# Changing a minibinder against prefoldin subunit 6

Target, a probable prefoldin subunit 6 from Protostomia: MGSEEFQKRLSQELDNMKNIQKSMQKAMAAKQTLDGQLSENNVVKEELEFLTPENKVYKMTGPVLVEQDIQEAKQNVEKRIMFISSEIKAMNYGKI

Starting binder, 79 residues: SEEKFEEVREFFEELAEEHGLEARVIRFGKDDDDDDDDLMVSLRPPNDKKTVYIIIPGGFDEDNLELVAEEIVDIILNN

Backbone model:
């Protein structure tokens, strides 16, 4: 094996290591984003759990506010939490 | 749409400060097909009054935030 082939193999291995490092950095950043979103949605879920009929949830519809069903709002937050949680699990199970 | 999130947050934080409220703006996560997240704004009045929640749909018109601001304050004050 000539010196030229050895240097080419070494360069390829260094490139592979660099690509792996970049992929790990991307995965870590994505996970941090999802963890933050999960934390924020859990806060909203906990606040919605304390709602009474006196509390109101509104949605901005054009230039006006329209009252929303509290149970629908709770379900939407639950769906978002489940979605985010499944994304985090997919990252942990399938990639790490 | 980090830029839109910050615009909504700044708008409601200023509104809340003007009226003695606590504001929190939270992303509803990402929709797969849309770069614009829905946002939830919680506005907590002082004392024992109840928190009011407002959903801002993704793709909202920024001019509408100012149009609804007076209605939001009225809702909170009569809460």
């Amino acid at each position: 094996m000539g010196s030229e082939e050895f240097q080419k193999r070494l360069s390829q291995e260094l490139d592979n290591m660099k690509n792996i490092q970049k992929s790990m950095q991307k995965a870590m950043a994505a996970k941090q984003t999802l963890d933050g979103q999960l934390s924020e949605n859990n806060v909203v879920k906990e606040e919605l759990e304390f709602l009474t009929p006196e509390n109101k949830v509104y949605k901005m519809t054009g230039p006006v506010l329209v009252e929303q069903d509290i149970q629908e709002a709770k379900q939407n937050v639950e769906k978002r939490i489940m979605f985010i949680s499944s994304e985090i699990k997919a990252m942990n199970y399938g990639k790490i | 749409s980090e830029e839109k999130f910050e615009e909504v947050r700044e708008f409601f934080e200023e509104l809340a400060e003007e009226h003695g409220l606590e504001a929190r703006v939270i992303r509803f996560g990402k929709d797969d097909d849309d770069d614009d997240d829905d946002l939830m704004v919680s506005l907590r009045p002082p004392n024992d009054k109840k928190t009011v929640y407002i959903i801002i749909p993704g793709g909202f018109d920024e001019d509408n935030l100012e149009l609804v601001a007076e209605e939001i304050v009225d809702i909170i004050l009569n809460n």

The site had a strand side and a helical side. The binder's third strand paired with the target's backbone at Tyr58 and Met60, and its second helix lay over target Met60, Pro63 and Leu65. Its first strand crossed the target's helices near Glu40, Asn41 and Val44. All structures here were modeled, so every effect on binding is a prediction, not a measurement.

## 1. Binder positions 27 and 28

The first mutant had asparagine in place of Arg27 and leucine in place of Phe28. Arg27 had made a backbone hydrogen bond to target Asn41, and Phe28 had rested on target Val77. Set against the starting design, its predicted binding was superior, and both changes were kept.

Leu28 took over the backbone bond and packed on target Arg80, while Asn27 only grazed target Gln37 and Glu40. Binder Asp31 and Asp38 also reached Arg80, suggesting that the strand had settled differently against the helices.

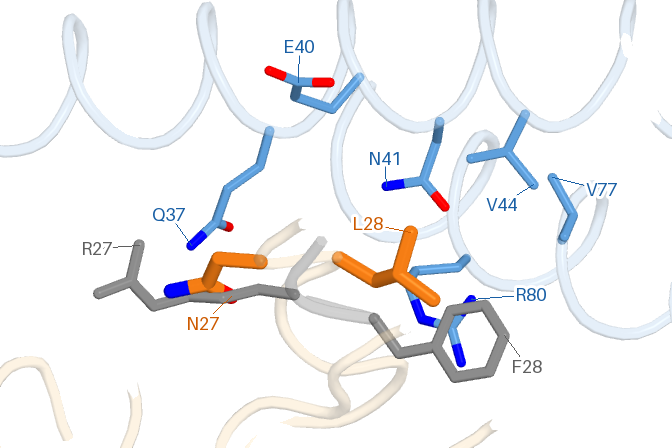
Asn27 and Leu28 near target Gln37, Asn41, Val77 and Arg80, with old side chains gray, new ones orange and target residues blue. Each close-up shows one of several predicted models, with close polar atoms joined by dashes; only those that persist from model to model count as bonds in the text.

## 2. Binder positions 33 and 71

Next came glutamate in place of Asp33 and alanine in place of Glu71. Asp33 lay on target Phe83, near the like charge of Glu87; Glu71 touched target Leu65 and hydrogen-bonded to its backbone. Predicted affinity stood level with the best design so far, and neither change was kept.

Glu33 preserved the likely repulsion. Ala71 still touched Leu65 without the hydrogen bond, hinting that this bond mattered little.

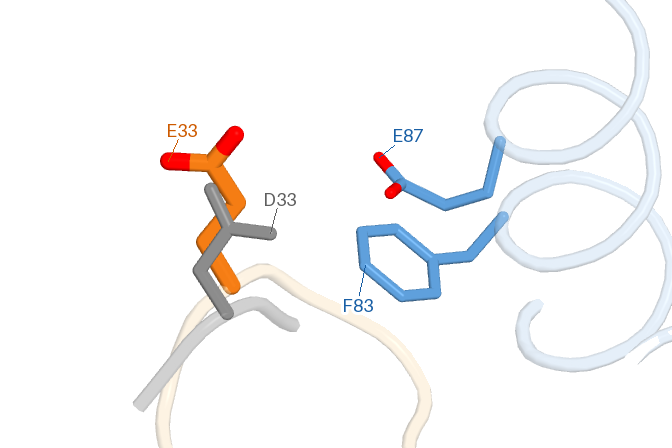
Glutamate in place of Asp33, beside target Phe83 and Glu87.

## 3. Binder positions 33 and 71

This mutant had proline in place of Asp33, by target Phe83 and Glu87, and aspartate in place of Glu71, on target Leu65. Together they pushed predicted binding upward, and both were carried forward.

Pro33 stayed on Phe83 without presenting a charge to Glu87, while the shorter Asp71 hardly reached the target. Binder Asn27 and Asp37 gained hydrogen bonds to target Gln37. Relief of repulsion was a plausible reason, though neither change was isolated.

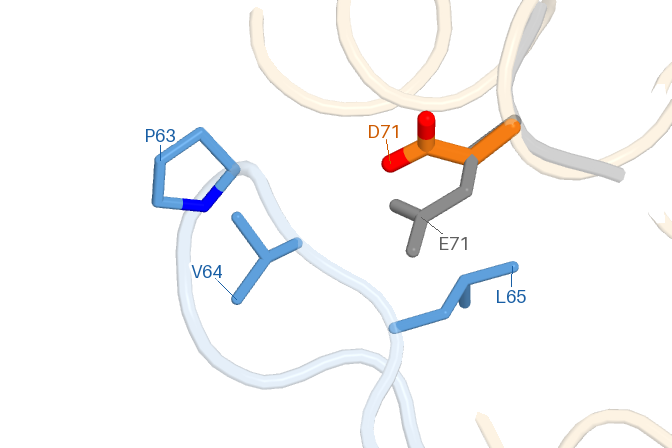
Aspartate in place of Glu71, near target Pro63, Val64 and Leu65.

## 4. Binder position 32

Phenylalanine went in place of Asp32, a loop residue that only brushed target Phe83. Next to the best design so far, the mutant was predicted to bind worse, and it was dropped.

The ring found no steady partner, and binder Asp31 lost its contacts with target Lys79 and Arg80, including a salt bridge to Lys79. The substitution probably unsettled the loop.

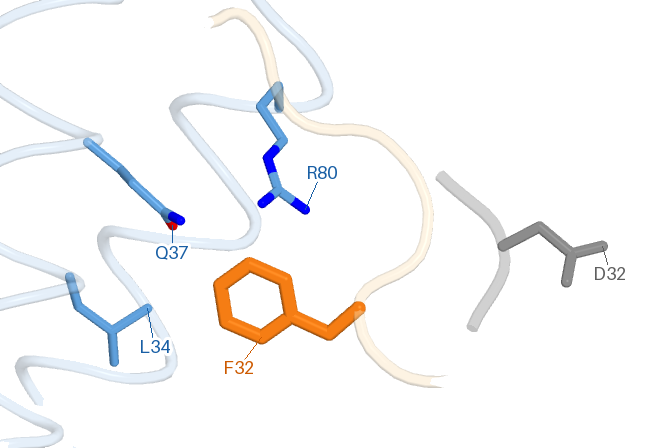
Phenylalanine in place of Asp32, with target Leu34, Gln37 and Arg80, the old binder overlaid on the new pose.

## 5. Binder position 28

Phenylalanine returned in place of Leu28, which had bonded through its backbone to target Asn41 and packed on Arg80. The change appeared severely detrimental to predicted binding, so leucine stayed.

The ring lay on target Val44 and Val77, giving up both of leucine's contacts, and the binder's links to target Gln37 and Lys79 also went. Its bulk seemed to displace the strand, supporting a real role for leucine in the first mutant.

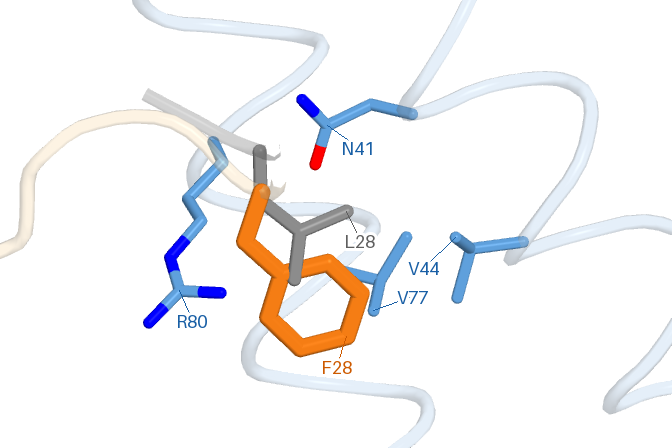
Phenylalanine in place of Leu28, among target Asn41, Val44, Val77 and Arg80.

## 6. Binder positions 31 and 37

Here glutamate stood in place of Asp31 and serine in place of Asp37. Asp31 had packed on target Lys79 and Arg80, forming a salt bridge with the former; Asp37 had hydrogen-bonded to target Gln37. Against the best design so far, modeled binding proved inferior, and the pair was discarded.

Glu31 scarcely reached Arg80, and Ser37 made no lasting contact. Keeping the charge at 31 had not kept the salt bridge, though either change could have caused the decline.

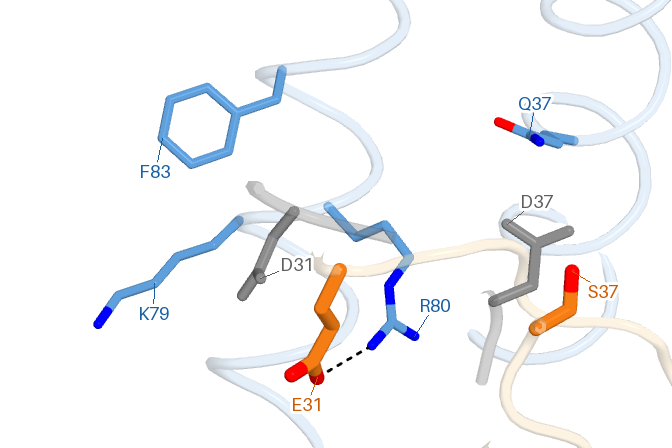
Glu31 and Ser37 with target Gln37, Lys79, Arg80 and Phe83.

## 7. Binder positions 29 and 51

This mutant carried asparagine in place of both Gly29 and Thr51. Gly29 had lightly touched target Gln37 and Arg80, and Thr51 target Asn55 and Lys56. Predicted affinity fell far below that of the best design so far, and neither was retained.

Asn29 packed on Arg80 and Asn51 made a backbone bond to Asn55, but binder Asn27 and Leu28 lost their hydrogen bonds. Perhaps the strand needed glycine's small size or backbone freedom.

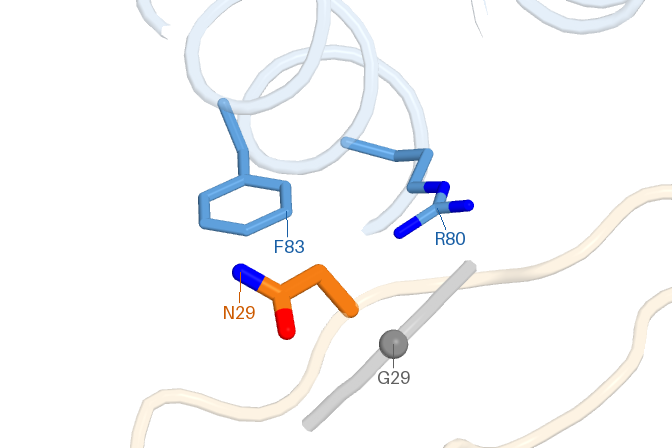
Asparagine in place of Gly29, near target Arg80 and Phe83, the old binder overlaid on the new pose.

## 8. Binder positions 32 and 68

Leucine went in place of Asp32, at the edge of target Phe83, and in place of Val68, which sat on target Met60 and Leu65. The pair drove predicted binding sharply downward and was set aside.

Leu68 additionally touched target Pro63 and Val64, but Leu32 found no partner and binder Asp31 left target Lys79 and Arg80. This echoed the loop disturbance with Phe32, although crowding at 68 could also have contributed.

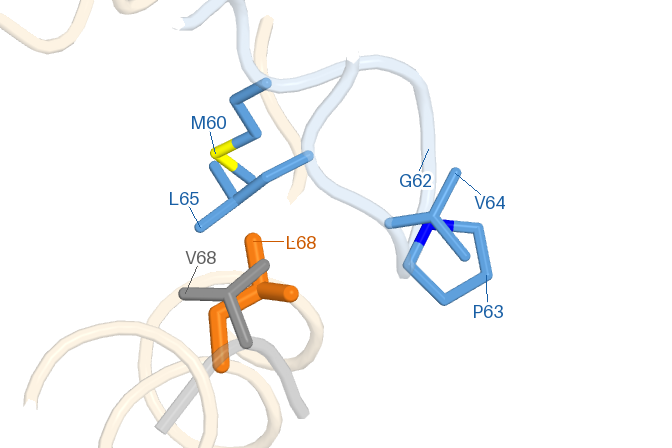
Leucine in place of Val68, against target Met60, Pro63, Val64 and Leu65.

## 9. Binder position 28

Valine was tried in place of Leu28, the partner of target Asn41 and Arg80. Compared with the best design so far, this mutant bound worse in the model, and leucine remained.

Valine kept both the backbone bond and the packing, so the contacts did not explain the loss. Its shorter side chain may have filled the space less well.

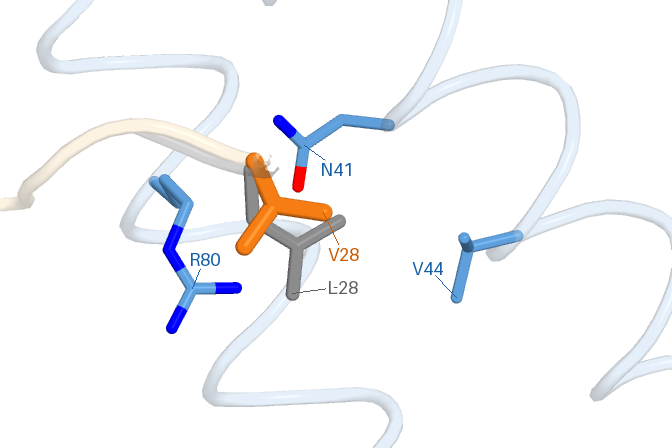
Valine in place of Leu28, near target Asn41, Val44 and Arg80.

## 10. Binder positions 29 and 64

This mutant had tyrosine in place of Gly29, close to target Gln37 and Arg80, and tryptophan in place of Asn64, which lay on target Gly62 and Pro63 and hydrogen-bonded to the Gly62 backbone. The combination looked highly detrimental to predicted binding and was dropped.

Tyr29 reached target Gln37 and Ile84; Trp64 added target Met60 but lost the hydrogen bond. As with Asn29, the bonds from binder Asn27 and Leu28 disappeared, casting suspicion on position 29 without isolating it.

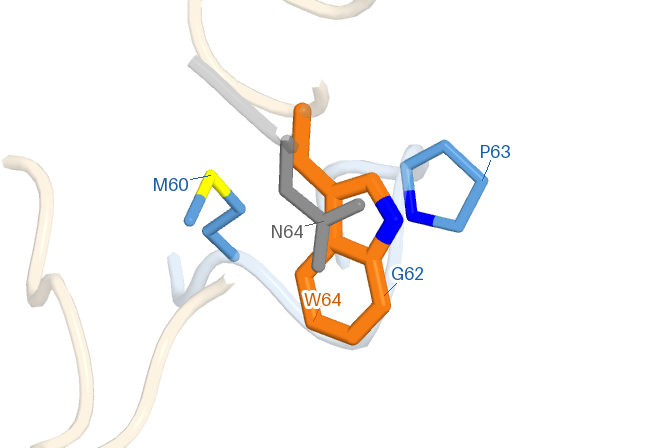
Tryptophan in place of Asn64, beside target Met60, Gly62 and Pro63.

## 11. Binder position 33

Valine went in place of Pro33, which rested on target Phe83. Predicted binding was indistinguishable from that of the best design so far, and proline stayed.

Val33 made only glancing contact with Phe83. Apparently neither close packing nor proline's rigidity was essential, consistent with the idea that losing the negative charge was what had helped.

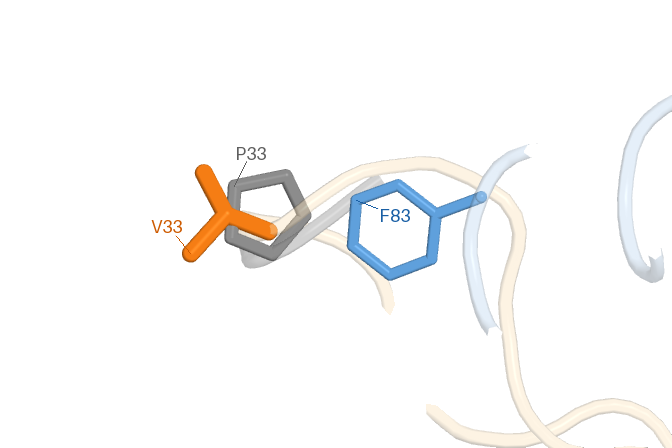
Valine in place of Pro33, beside target Phe83.

## 12. Binder positions 39 and 45

Proline was put in place of Leu39 and glycine in place of Pro45; neither original residue had steady contact with the target. Computed affinity stood below that of the best design so far, and both changes were rejected.

The new residues also stayed clear, yet the binder lost its links from Asn27 to target Gln37 and from Asp31 to target Lys79. The effect was presumably indirect, since proline interrupts strand hydrogen bonding and glycine loosens loops.

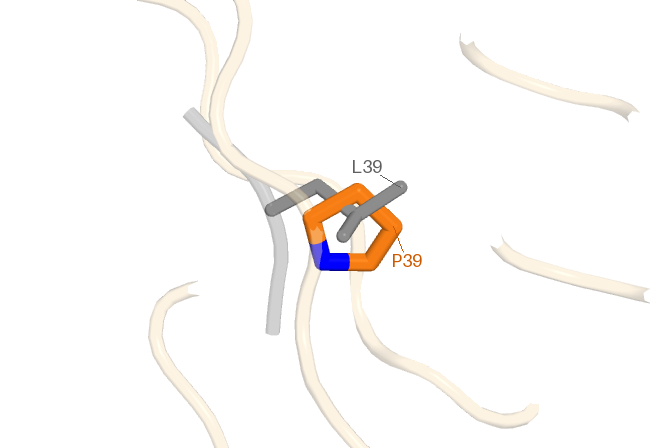
Proline in place of Leu39, with no target residue near enough to draw.

## 13. Binder position 31

Methionine went in place of Asp31, which packed on target Lys79 and Arg80 and formed the salt bridge to Lys79. This moved predicted binding upward, and the mutant became the best design so far.

Met31 kept both packing partners and added target Asn76, while binder Asp38 regained Arg80. Lysine and arginine have long hydrocarbon stems, and a flexible nonpolar chain lying along them was probably worth more than an exposed salt bridge.

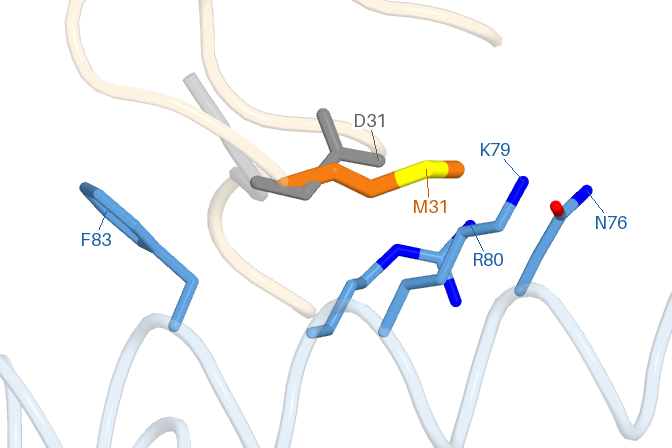
Methionine in place of Asp31, with target Asn76, Lys79, Arg80 and Phe83.

## 14. Binder positions 64 and 71

Aspartate stood in place of Asn64, which touched target Gly62 and Pro63, and glutamate in place of Asp71, by now packed on target Leu65. The mutant was predicted to bind as well as the best design so far, and was not adopted.

Asp64 kept its packing but lost the hydrogen bond to Gly62, while Glu71 recovered one to the Leu65 backbone. The effects may have canceled, or both been small.

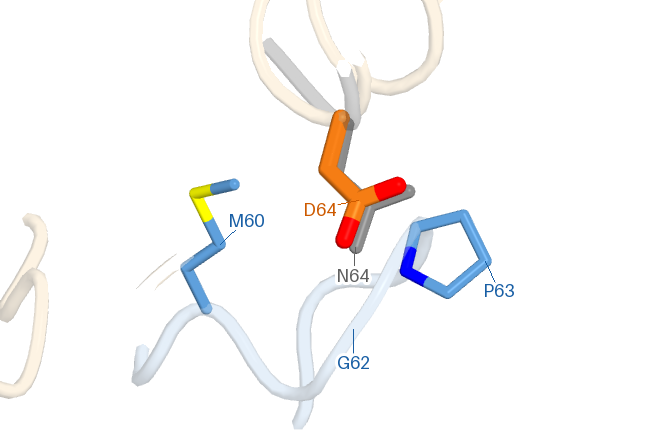
Aspartate in place of Asn64, near target Met60, Gly62 and Pro63.

## 15. Binder positions 28 and 57

This mutant had glutamate in place of Leu28, which contacted target Asn41 and Arg80, and aspartate in place of Pro57, which packed on target Lys59 and Met60. The pair appeared detrimental to predicted binding and was not kept.

Glu28 formed a salt bridge with Arg80 and Asp57 one with Lys59, but their packing on Asn41, Lys59 and Met60 was lost. The charge pairs probably could not repay that loss and the cost of shedding water.

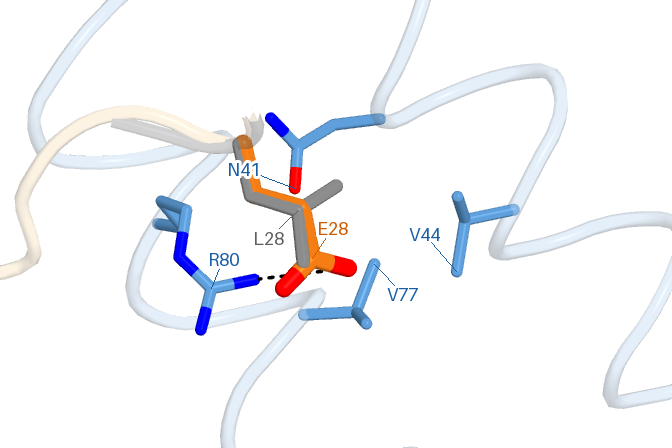
Glutamate in place of Leu28, among target Asn41, Val44, Val77 and Arg80.

## 16. Binder position 75

Leucine went in place of Ile75, which lay against target Tyr58. Set beside the best design so far, modeled binding was essentially the same, and isoleucine stayed.

Leu75 packed on Tyr58 too, suggesting that either branched shape suited the ring.

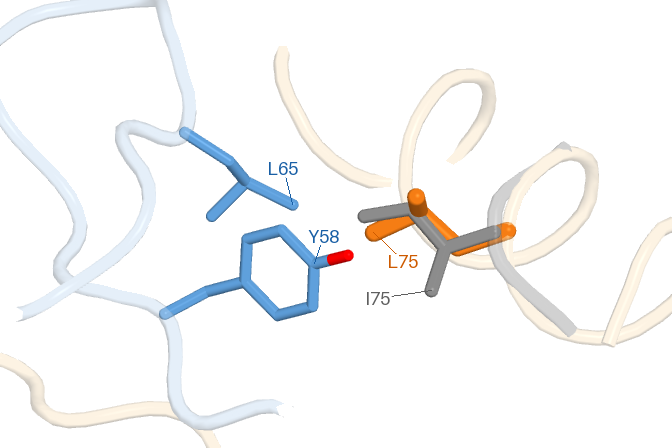
Leucine in place of Ile75, with target Tyr58 and Leu65.

## What the target wanted

The best design overall was mutant 13, carrying Asn27, Leu28, Met31, Pro33 and Asp71. It was predicted to bind far better than the starting design, with a confidently modeled interface.

Final binder: SEEKFEEVREFFEELAEEHGLEARVINLGKMDPDDDDDLMVSLRPPNDKKTVYIIIPGGFDEDNLELVAEDIVDIILNN

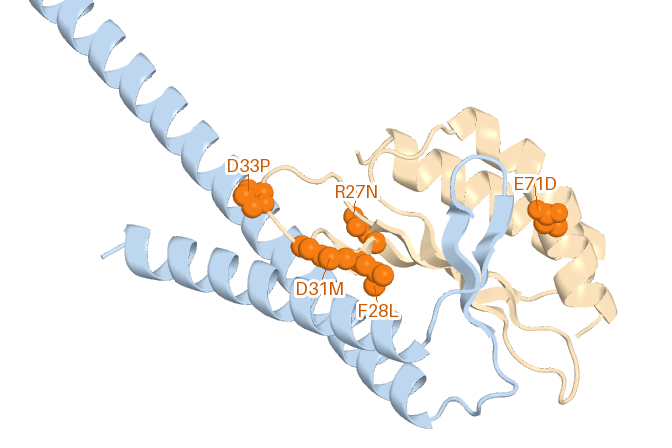
The final complex, target pale blue and binder pale orange, with side chains that differ from the start shown as orange spheres.

On the strand side, the predictions favored keeping the backbone pairing of binder Tyr53 and Ile55 with target Lys56, Tyr58 and Met60, though those binder residues were never varied. Nonpolar binder residues, including Ile56, Pro57, Phe60 and Val68, covered target Met60, and isoleucine or leucine at 75 served for target Tyr58. Position 71 seemed tolerant.

On the helical side, they favored leucine at binder position 28, between target Asn41 and Arg80, over both phenylalanine and valine. Methionine suited position 31, along target Lys79 and Arg80, and a small uncharged residue suited 33, near target Phe83 and Glu87.

The models argued against hydrophobic bulk at binder position 32 and, less certainly because the changes came in pairs, against replacing Gly29, disturbing the backbone at 39 and 45, or trading nonpolar packing for salt bridges.